Reshaping a minibinder for the SIS domain of CPE0189

A phenylalanine on a loop, flanked by an isoleucine and a glutamate, is the landmark of this site on the SIS domain of CPE0189, an uncharacterized HTH-type transcriptional regulator from Clostridium perfringens. The rest of the site is mostly helical and mixes hydrophobic and charged side chains.

The target sequence is: CRDLIMNAKRVYFIGIGYSGIAATDINYKFMRIGFTTVPVTDSHTMVIMSSITNDDDVIVAISNSGTTKEVIKTVKQAKENGTKIITLTEDSDNPLRKLSDYELTYTSAETIFETGSISSKIPQIFLLDLLYTEVIKEMFS

The starting minibinder, 78 residues long, is: SMAAYRALARMAAIKVDSLGRHFPEHRPRMERMAAEALARIRRIAERGGDSEEAEDAQIEEYLAFTHDLDRDLLRSLN

This is the structural model for those sequences.
Amino acid sequence: CRDLIMNAKRVYFIGIGYSGIAATDINYKFMRIGFTTVPVTDSHTMVIMSSITNDDDVIVAISNSGTTKEVIKTVKQAKENGTKIITLTEDSDNPLRKLSDYELTYTSAETIFETGSISSKIPQIFLLDLLYTEVIKEMFS
Amino acid sequence: SMAAYRALARMAAIKVDSLGRHFPEHRPRMERMAAEALARIRRIAERGGDSEEAEDAQIEEYLAFTHDLDRDLLRSLN
Repeated sequence: CRDLIMNAKRVYFIGIGYSGIAATDINYKFMRIGFTTVPVTDSHTMVIMSSITNDDDVIVAISNSGTTKEVIKTVKQAKENGTKIITLTEDSDNPLRKLSDYELTYTSAETIFETGSISSKIPQIFLLDLLYTEVIKEMFS
Repeated sequence: SMAAYRALARMAAIKVDSLGRHFPEHRPRMERMAAEALARIRRIAERGGDSEEAEDAQIEEYLAFTHDLDRDLLRSLN
């Protein structure tokens, strides 16, 4: 996943609701270190974005359930354009995960989180920040 | 809840360890920043109990910590 992001001309972080907040947060981090990044958090903008992406672009699609219809539609169209897809979802058999070139799931998060009710927000921000941290390490090695 | 705090504490430890192994001269400062942030998050967890608002507040503090940590590290590298 790190190598795809480092080689992309443009990276789109997409998500709805809380996932949109996560997308905006991680987008700012990547923008600060010089990446051309666009956060897309509403369905209308997603439709426009999906028509203009190409095989030089990467989409990081953030959806806990993997069933967010607007996100799935956007990814399907972008994939037809040759755009590389990274997905971040729960570890389930979900439609969004099936569309990915590379999938990130919360499975590894189970080893560091207690069993019980914590929201999906915590594993989501963990995996996004981990991805960013790995990119920092590569850029400034 | 304290479950959220413990999760965020482990996440902070992983981040500091990952960056500290790669940038060892910055590790003591990163550890100090993490300890200060986790103290603030712990106080939120103790006051808020299991409410969604308390968990959201803990998450917001963690995100702020990551932004501050990353910003501080990047400034010292450039």

Every structure and binding outcome described here is predicted by computation, not measured.

The binder meets the target with its first and third helices. On the first, Met11 lies against target Phe113, the loop phenylalanine, and target Ile122, Ile125 and Phe126, while Lys15 pairs with target Asp129. The third runs from target Lys121 past target Asp25 to target Phe140. Each trial makes swaps in the working design, the best one so far. Residues belong to the binder unless marked as the target's.

Trial 1 swaps Leu8 to Lys and Asn78 to Gly, and the result ranks lower than the start. Leu8, on the first helix, rests against target Ile122, which lysine only grazes, and Met11 loses target Ile125. Residue 78, at the chain's end, has little contact to give up, so placing a charge beside a hydrophobic surface is the likelier cause.

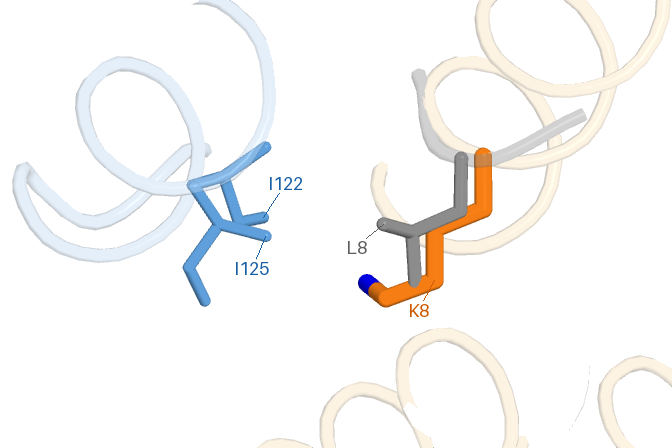
Leu8 to Lys, with the old side chain in gray, the new one in orange, and target Ile122 and Ile125 in blue. Throughout, dashed lines are the polar contacts of just the one model drawn; a bond that most other predictions lack is treated as absent in the text.

Trial 2, Ile14 to Tyr with Leu19 to Gln, underperforms in silico. Both sit on the first helix. Tyrosine keeps target Ile112 and Phe126 and adds target Leu130, while glutamine holds target Thr133 but lets go of target Lys137. The ring's bulk or the loss of a nonpolar leucine could be responsible.

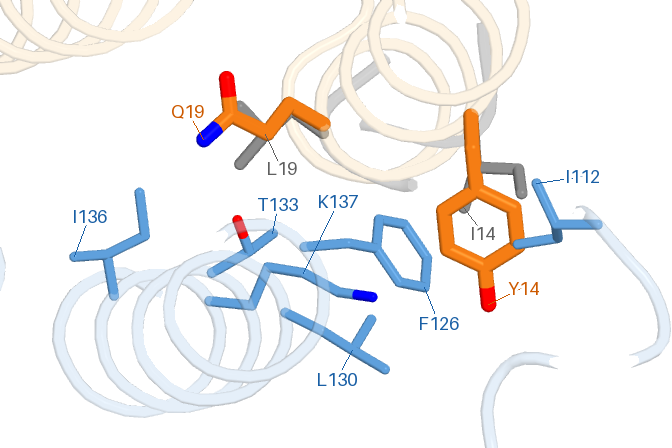
Ile14 to Tyr and Leu19 to Gln, with target Ile112, Phe126, Leu130, Thr133 and Lys137.

In trial 3, Ile14 to Thr and Leu63 to Lys leave the ranking about level, so the start remains the working design. The smaller threonine keeps target Phe126 but loses target Ile112. On the third helix, Lys63 still lies along target Ile125 and turns simple contact with target Asp25 into a salt bridge. Gain and loss may cancel, or both may be small.

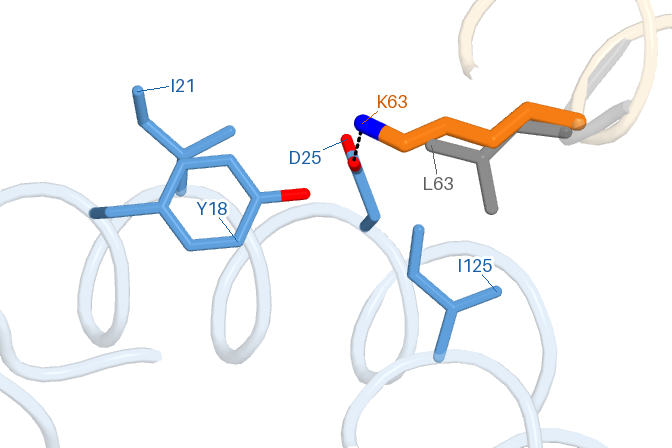
Leu63 to Lys beside target Asp25 and Ile125.

Trial 4 brings Ala4 to Asn and Phe23 to Trp, and this design is more likely to bind, by the model. Where alanine hardly reaches the target, Asn4 hydrogen bonds to the backbone of target Ser119 and leans on target Ile122. In the loop after the first helix, the larger ring of Trp23 keeps target Phe140 and adds target Lys137. Either gain could outweigh the contacts that Glu52 and Glu55 lose. Both swaps enter the working design.

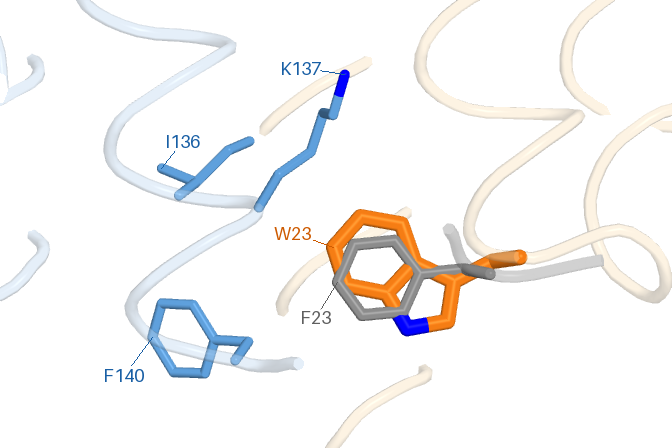
Phe23 to Trp beside target Ile136, Lys137 and Phe140.

With Glu55 to Asp and Ile59 to Val, trial 5 ranks lower. Each swap removes one carbon from a third-helix side chain. Asp55 loses the hydrogen bond to target Ser119, and Val59 only skims the surface where isoleucine presses on target Lys121 and Ile122. The chemistry is conserved, which suggests that reach matters here.

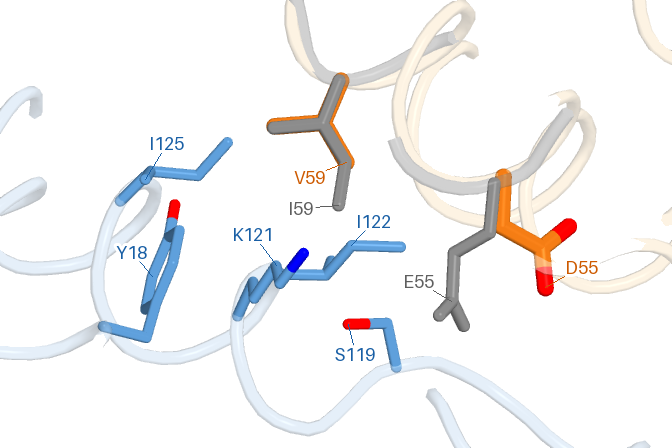
Glu55 to Asp and Ile59 to Val, with target Ser119, Lys121, Ile122 and Ile125.

Trial 6 changes Met11 to Glu and Leu74 to Ala, making the design less likely to bind, by the model. Glutamate stays against target Phe113 and Phe126 but loses target Ile122 and Ile125, and a carboxylate is probably costly in such oily surroundings. Late in the third helix, Ala74 falls short of target Phe140, so the damage may be shared.

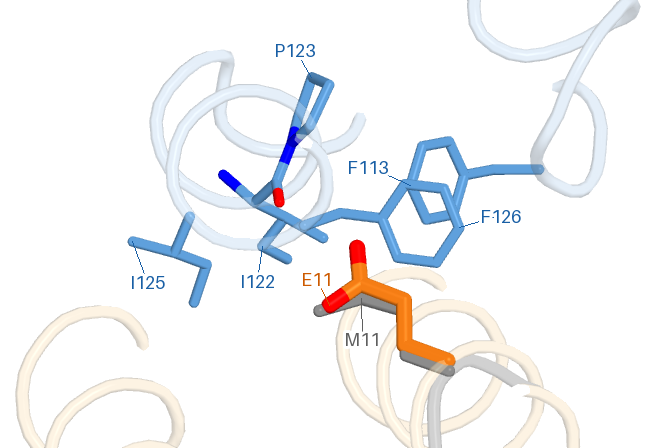
Met11 to Glu among target Phe113, Ile122, Ile125 and Phe126.

Asn4 to Gly and Lys15 to Ile make up trial 7, which underperforms in silico. Glycine gives up the hydrogen bond to target Ser119 and generally weakens helices. Ile15 touches target Asp129 and Leu130, but cannot replace lysine's salt bridge to target Asp129 or its hydrogen bond to target Thr133. Either polar loss could explain the drop.

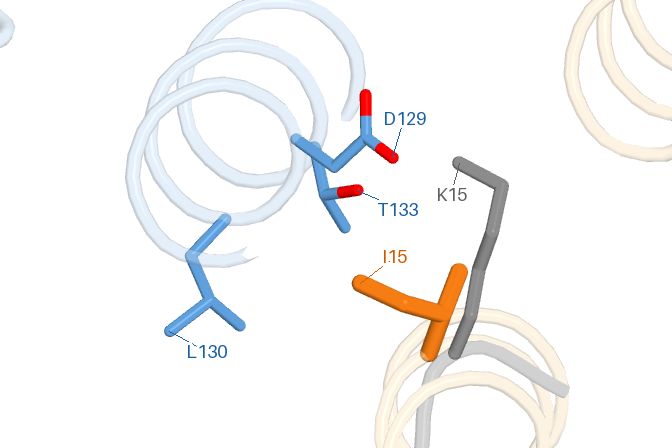
Lys15 to Ile beside target Asp129, Leu130 and Thr133.

Trial 8 swaps Tyr62 to Leu and His67 to Arg and ranks about the same, so neither is kept. Leucine retains little of tyrosine's contact with target Ile125. Further along the third helix, Arg67 replaces a hydrogen bond to target Asp25 with a salt bridge and stays on target Tyr28, but both it and Asp70 lose target Lys29. This looks like an even trade.

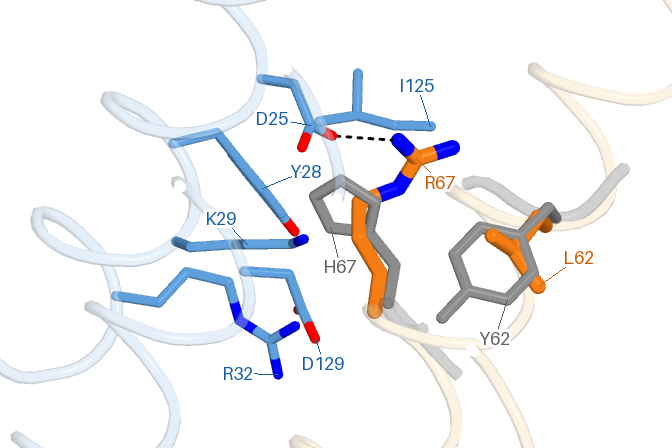
Tyr62 to Leu and His67 to Arg, with target Asp25, Tyr28, Lys29 and Ile125.

In trial 9, Lys15 to Arg and Thr66 to Val give a design that ranks far lower. Arginine preserves the salt bridge to target Asp129 and the hydrogen bond to target Thr133, though it no longer nestles against the aspartate. Valine resembles threonine in shape but lacks the hydroxyl that bonds to target Lys29. Leu19, Glu55 and Leu63 also shed contacts, so disturbing this polar cluster may shift the whole fit.

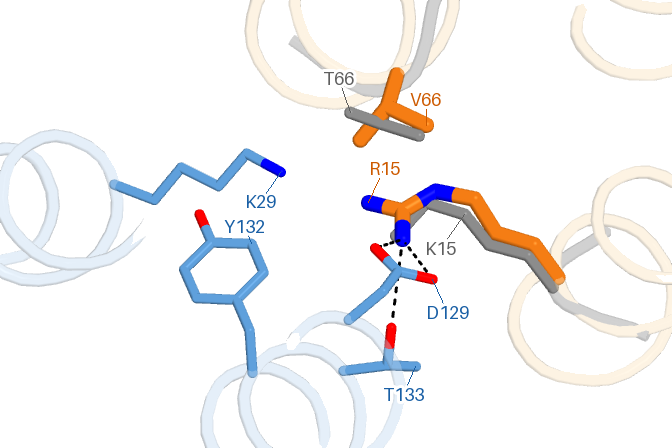
Lys15 to Arg and Thr66 to Val, with target Lys29, Asp129 and Thr133.

Trial 10 combines Leu19 to Glu, His22 to Tyr and His67 to Glu, and is less likely to bind, by the model. Glu19 loses target Lys137, while Tyr22 keeps histidine's contacts and adds target Ser141. Glu67 gains a salt bridge to target Arg32 but forfeits the bond to target Asp25. Repulsion from that aspartate is one plausible cost among several.

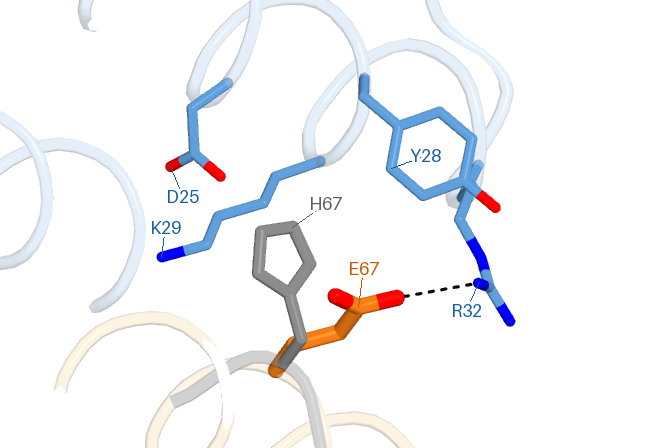
His67 to Glu among target Asp25, Tyr28, Lys29 and Arg32.

Trial 11, Ala3 to Ser with Asn4 to His, roughly matches the working design in silico and is set aside. Serine, like alanine, only brushes target Ser117 and Ile118. Histidine keeps the bond to the backbone of target Ser119 and the contact with target Ile122, and adds target Ile118, so it appears to be a fair substitute for asparagine.

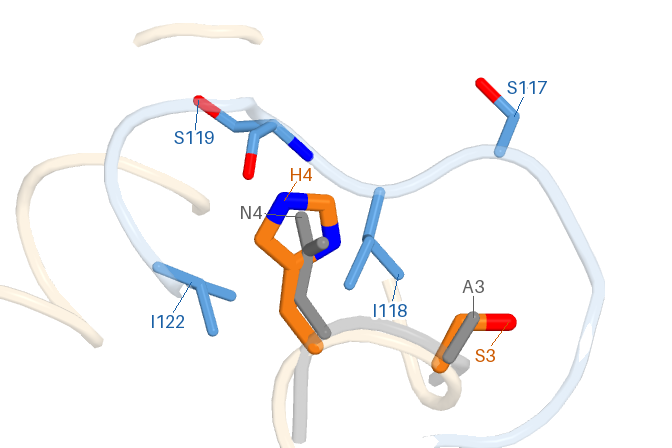
Ala3 to Ser and Asn4 to His, with target Ser117, Ile118, Ser119 and Ile122.

Trial 12 makes three swaps, Ala3 to Val, Ile14 to Thr and His22 to Asn, and outperforms the working design in silico. Valine's branched side chain settles on target Ile118, which alanine scarcely reaches. Thr14 keeps target Phe126, and Asn22 stays against target Lys137 without histidine's bond to its backbone. Glu52 also regains a salt bridge to target Lys121. The new hydrophobic contact is an appealing explanation, though it is not tested alone. All three swaps are carried forward.

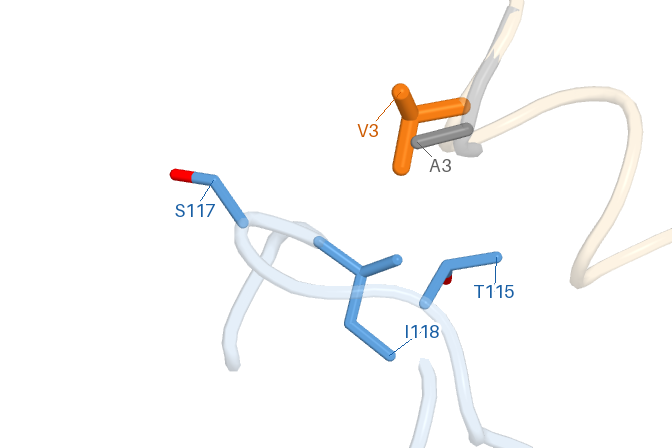
Ala3 to Val beside target Thr115, Ser117 and Ile118.

With Gln58 to Met and His67 to Arg, trial 13 is about as likely to bind, by the model, and the working design stands. Residue 58, on the third helix, has no lasting target contact in either form. Arg67 again forms a salt bridge to target Asp25 while Asp70 loses its own to target Lys29, perhaps cancelling the benefit.

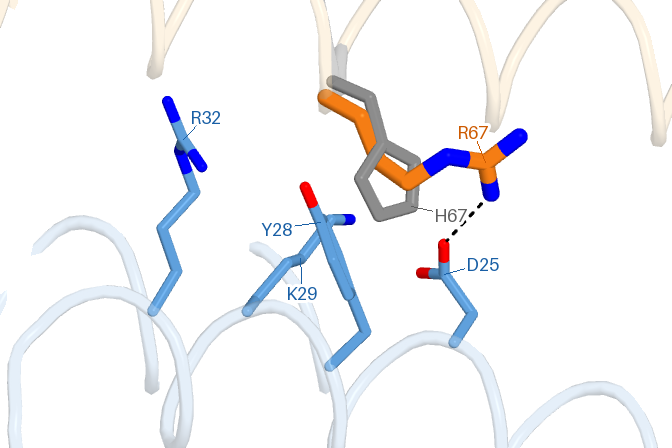
His67 to Arg with target Asp25, Tyr28 and Lys29.

Trial 14 pairs Met2 to Asn with His67 to Arg and ranks higher, so both join the working design. Residue 2, at the start of the first helix, stays clear of the target before and after. Arg67 makes the same exchange of salt bridges, this time adding a backbone hydrogen bond with target Arg32. Because two earlier designs with this arginine rank level, it cannot simply take the credit, and the contacts do not clearly explain the gain.

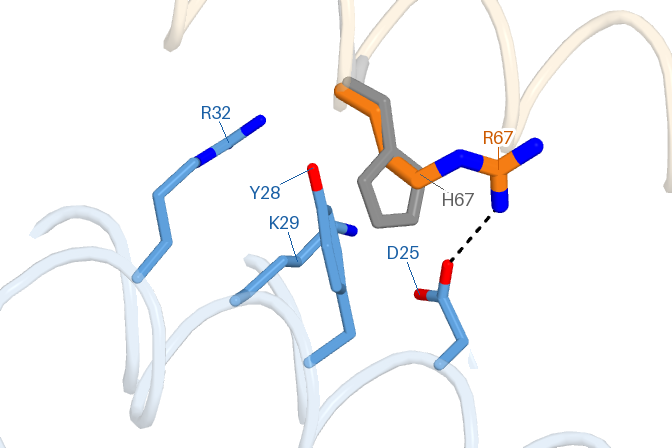
His67 to Arg among target Asp25, Tyr28, Lys29 and Arg32.

In trial 15, Met11 to Leu and Ile59 to Val underperform in silico. Branched leucine keeps the two target phenylalanines but misses target Ile122 and Ile125, which the longer methionine reaches. Val59 keeps target Ile125 and loses target Lys121 and Ile122. As in trial 5, conservative swaps seem to leave the hydrophobic surface less well covered.

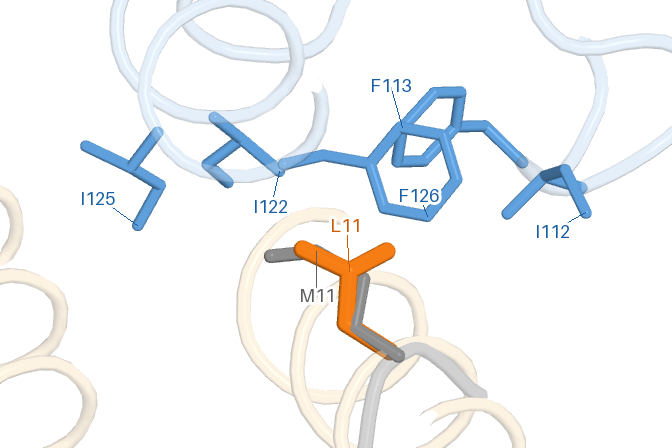
Met11 to Leu among target Phe113, Ile122, Ile125 and Phe126.

Trial 16 changes Asp56 to Glu and Asp70 to Gly, both on the third helix, with no real shift in rank, and neither is adopted. Glu56 preserves the salt bridge to target Lys121. Glycine loses most of the contact with target Tyr132 but also removes a negative charge near target Asp129, and those effects may offset each other.

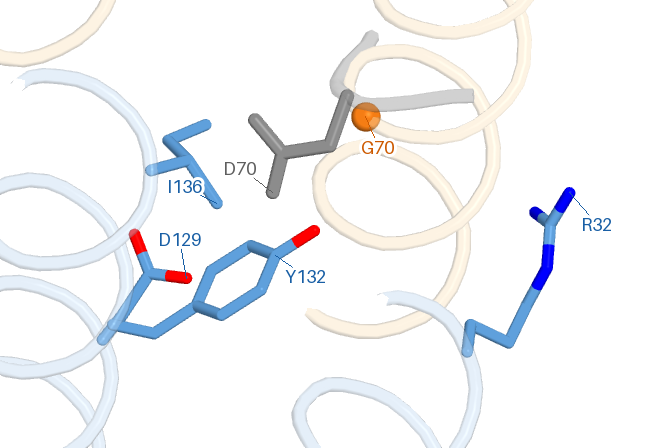
Asp70 to Gly beside target Asp129 and Tyr132.

Asn4 to His and Trp23 to Asp make trial 17 far less likely to bind, by the model. Asp23 loses tryptophan's hold on target Lys137 and Phe140. His4 touches target Ile122 but here lacks the bond to target Ser119. Since histidine is tolerated in trial 11, replacing the large ring with a small acid is probably the main cause.

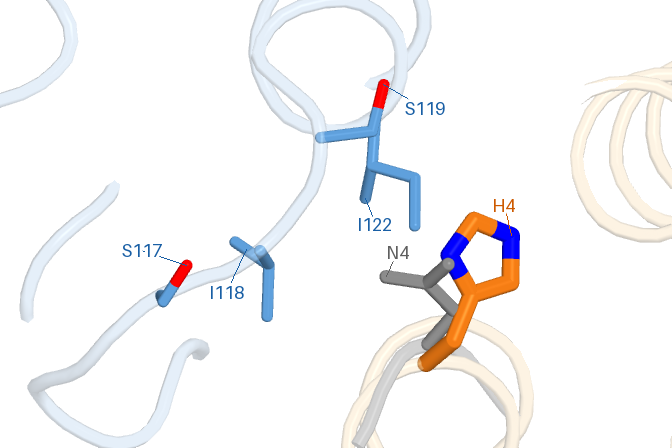
Asn4 to His beside target Ile118, Ser119 and Ile122.

Trial 18 swaps Tyr62 to Phe and Arg67 to Lys, and it ranks lower. Phenylalanine still meets target Ile125. Lysine keeps the salt bridge to target Asp25 and touches target Lys29, but the contacts with target Tyr28 and Arg32 disappear. Arginine's flat end may suit the target tyrosine better, although Glu52 and Glu55 also lose their salt bridges to target Lys121.

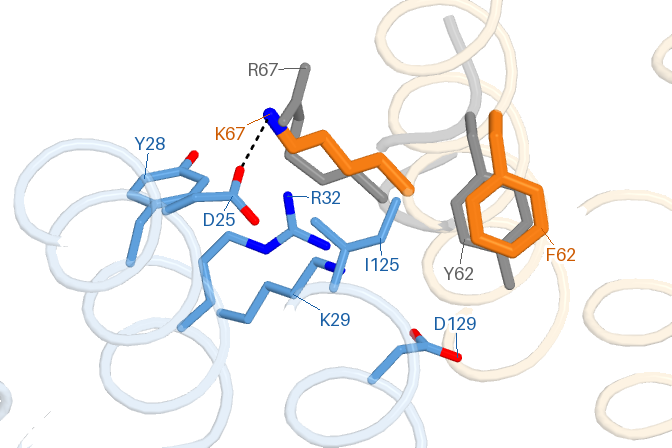
Tyr62 to Phe and Arg67 to Lys, with target Asp25, Tyr28, Lys29, Arg32 and Ile125.

Trial 19 introduces Met11 to Arg, Leu63 to Met and Arg71 to Trp, performs about equally in silico, and is not kept. Arg11 holds target Ile122 and Phe126, presumably through its long nonpolar stem, but loses target Phe113 and Ile125. Met63 reproduces leucine's contacts. Trp71 rests on target Arg32 without the former repulsion between positive charges, which could mask a cost at position 11.

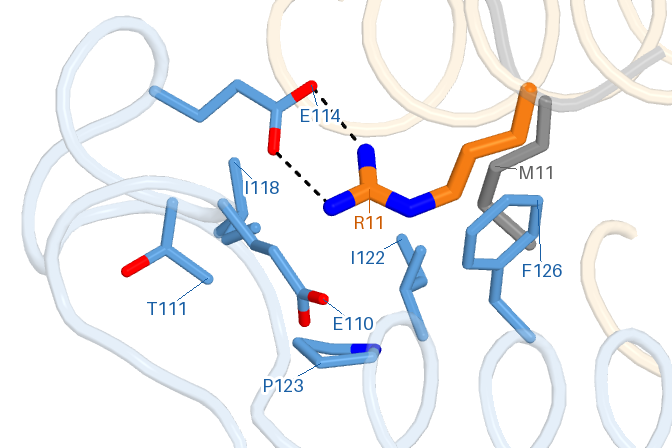
Met11 to Arg with target Glu114, Ile118, Ile122 and Phe126.

The best design overall is the one from trial 14, which ranks far higher than the start and has a confidently predicted interface. It carries Met2 to Asn, Ala3 to Val, Ala4 to Asn, Ile14 to Thr, His22 to Asn, Phe23 to Trp and His67 to Arg.

Its sequence is: SNVNYRALARMAATKVDSLGRNWPEHRPRMERMAAEALARIRRIAERGGDSEEAEDAQIEEYLAFTRDLDRDLLRSLN

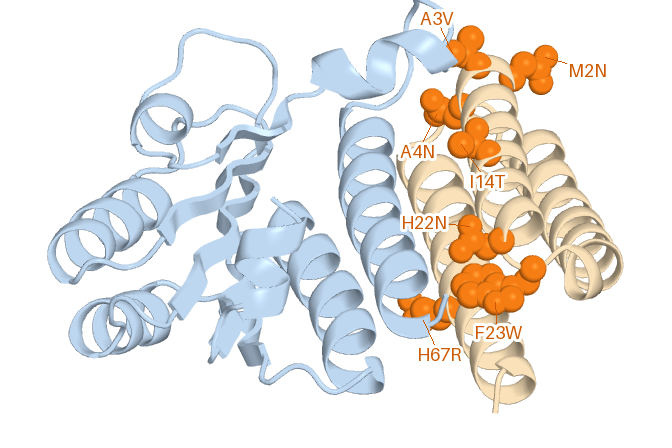
The whole final complex, with the target in pale blue, the binder in pale orange, and side chains that differ from the start as orange spheres.

Because the swaps come in groups, the preferences of single positions remain inferences. The predictions favor a binder that covers the hydrophobic patch of target Phe113, Ile118, Ile122, Ile125 and Phe126 with nonpolar side chains of sufficient reach: valine at 3, leucine at 8, methionine at 11 and isoleucine at 59. At one end of the site they favor asparagine or histidine at binder position 4, bonding to the backbone of target Ser119. At the other they favor a large aromatic ring at 23, spanning target Lys137 and Phe140.

Among the polar contacts, the favored binder has Lys15 facing target Asp129 and Thr133, a hydroxyl at 66 for target Lys29, and acids around target Lys121, with the length of glutamate at 55. Position 67 does best with arginine or histidine, which engage both target Asp25 and Tyr28. Binder positions 14, 56, 63, 70 and 71 appear to allow some variation.

The changes to avoid, as far as the predictions go, are lysine at 8, glutamate or leucine at 11, polar replacements at 19, acids at 23 or 67, and shorter side chains at 55 and 59. Even look-alike swaps at 15, 66 and 67 deserve caution, since a design can keep its salt bridges at those positions and still rank lower.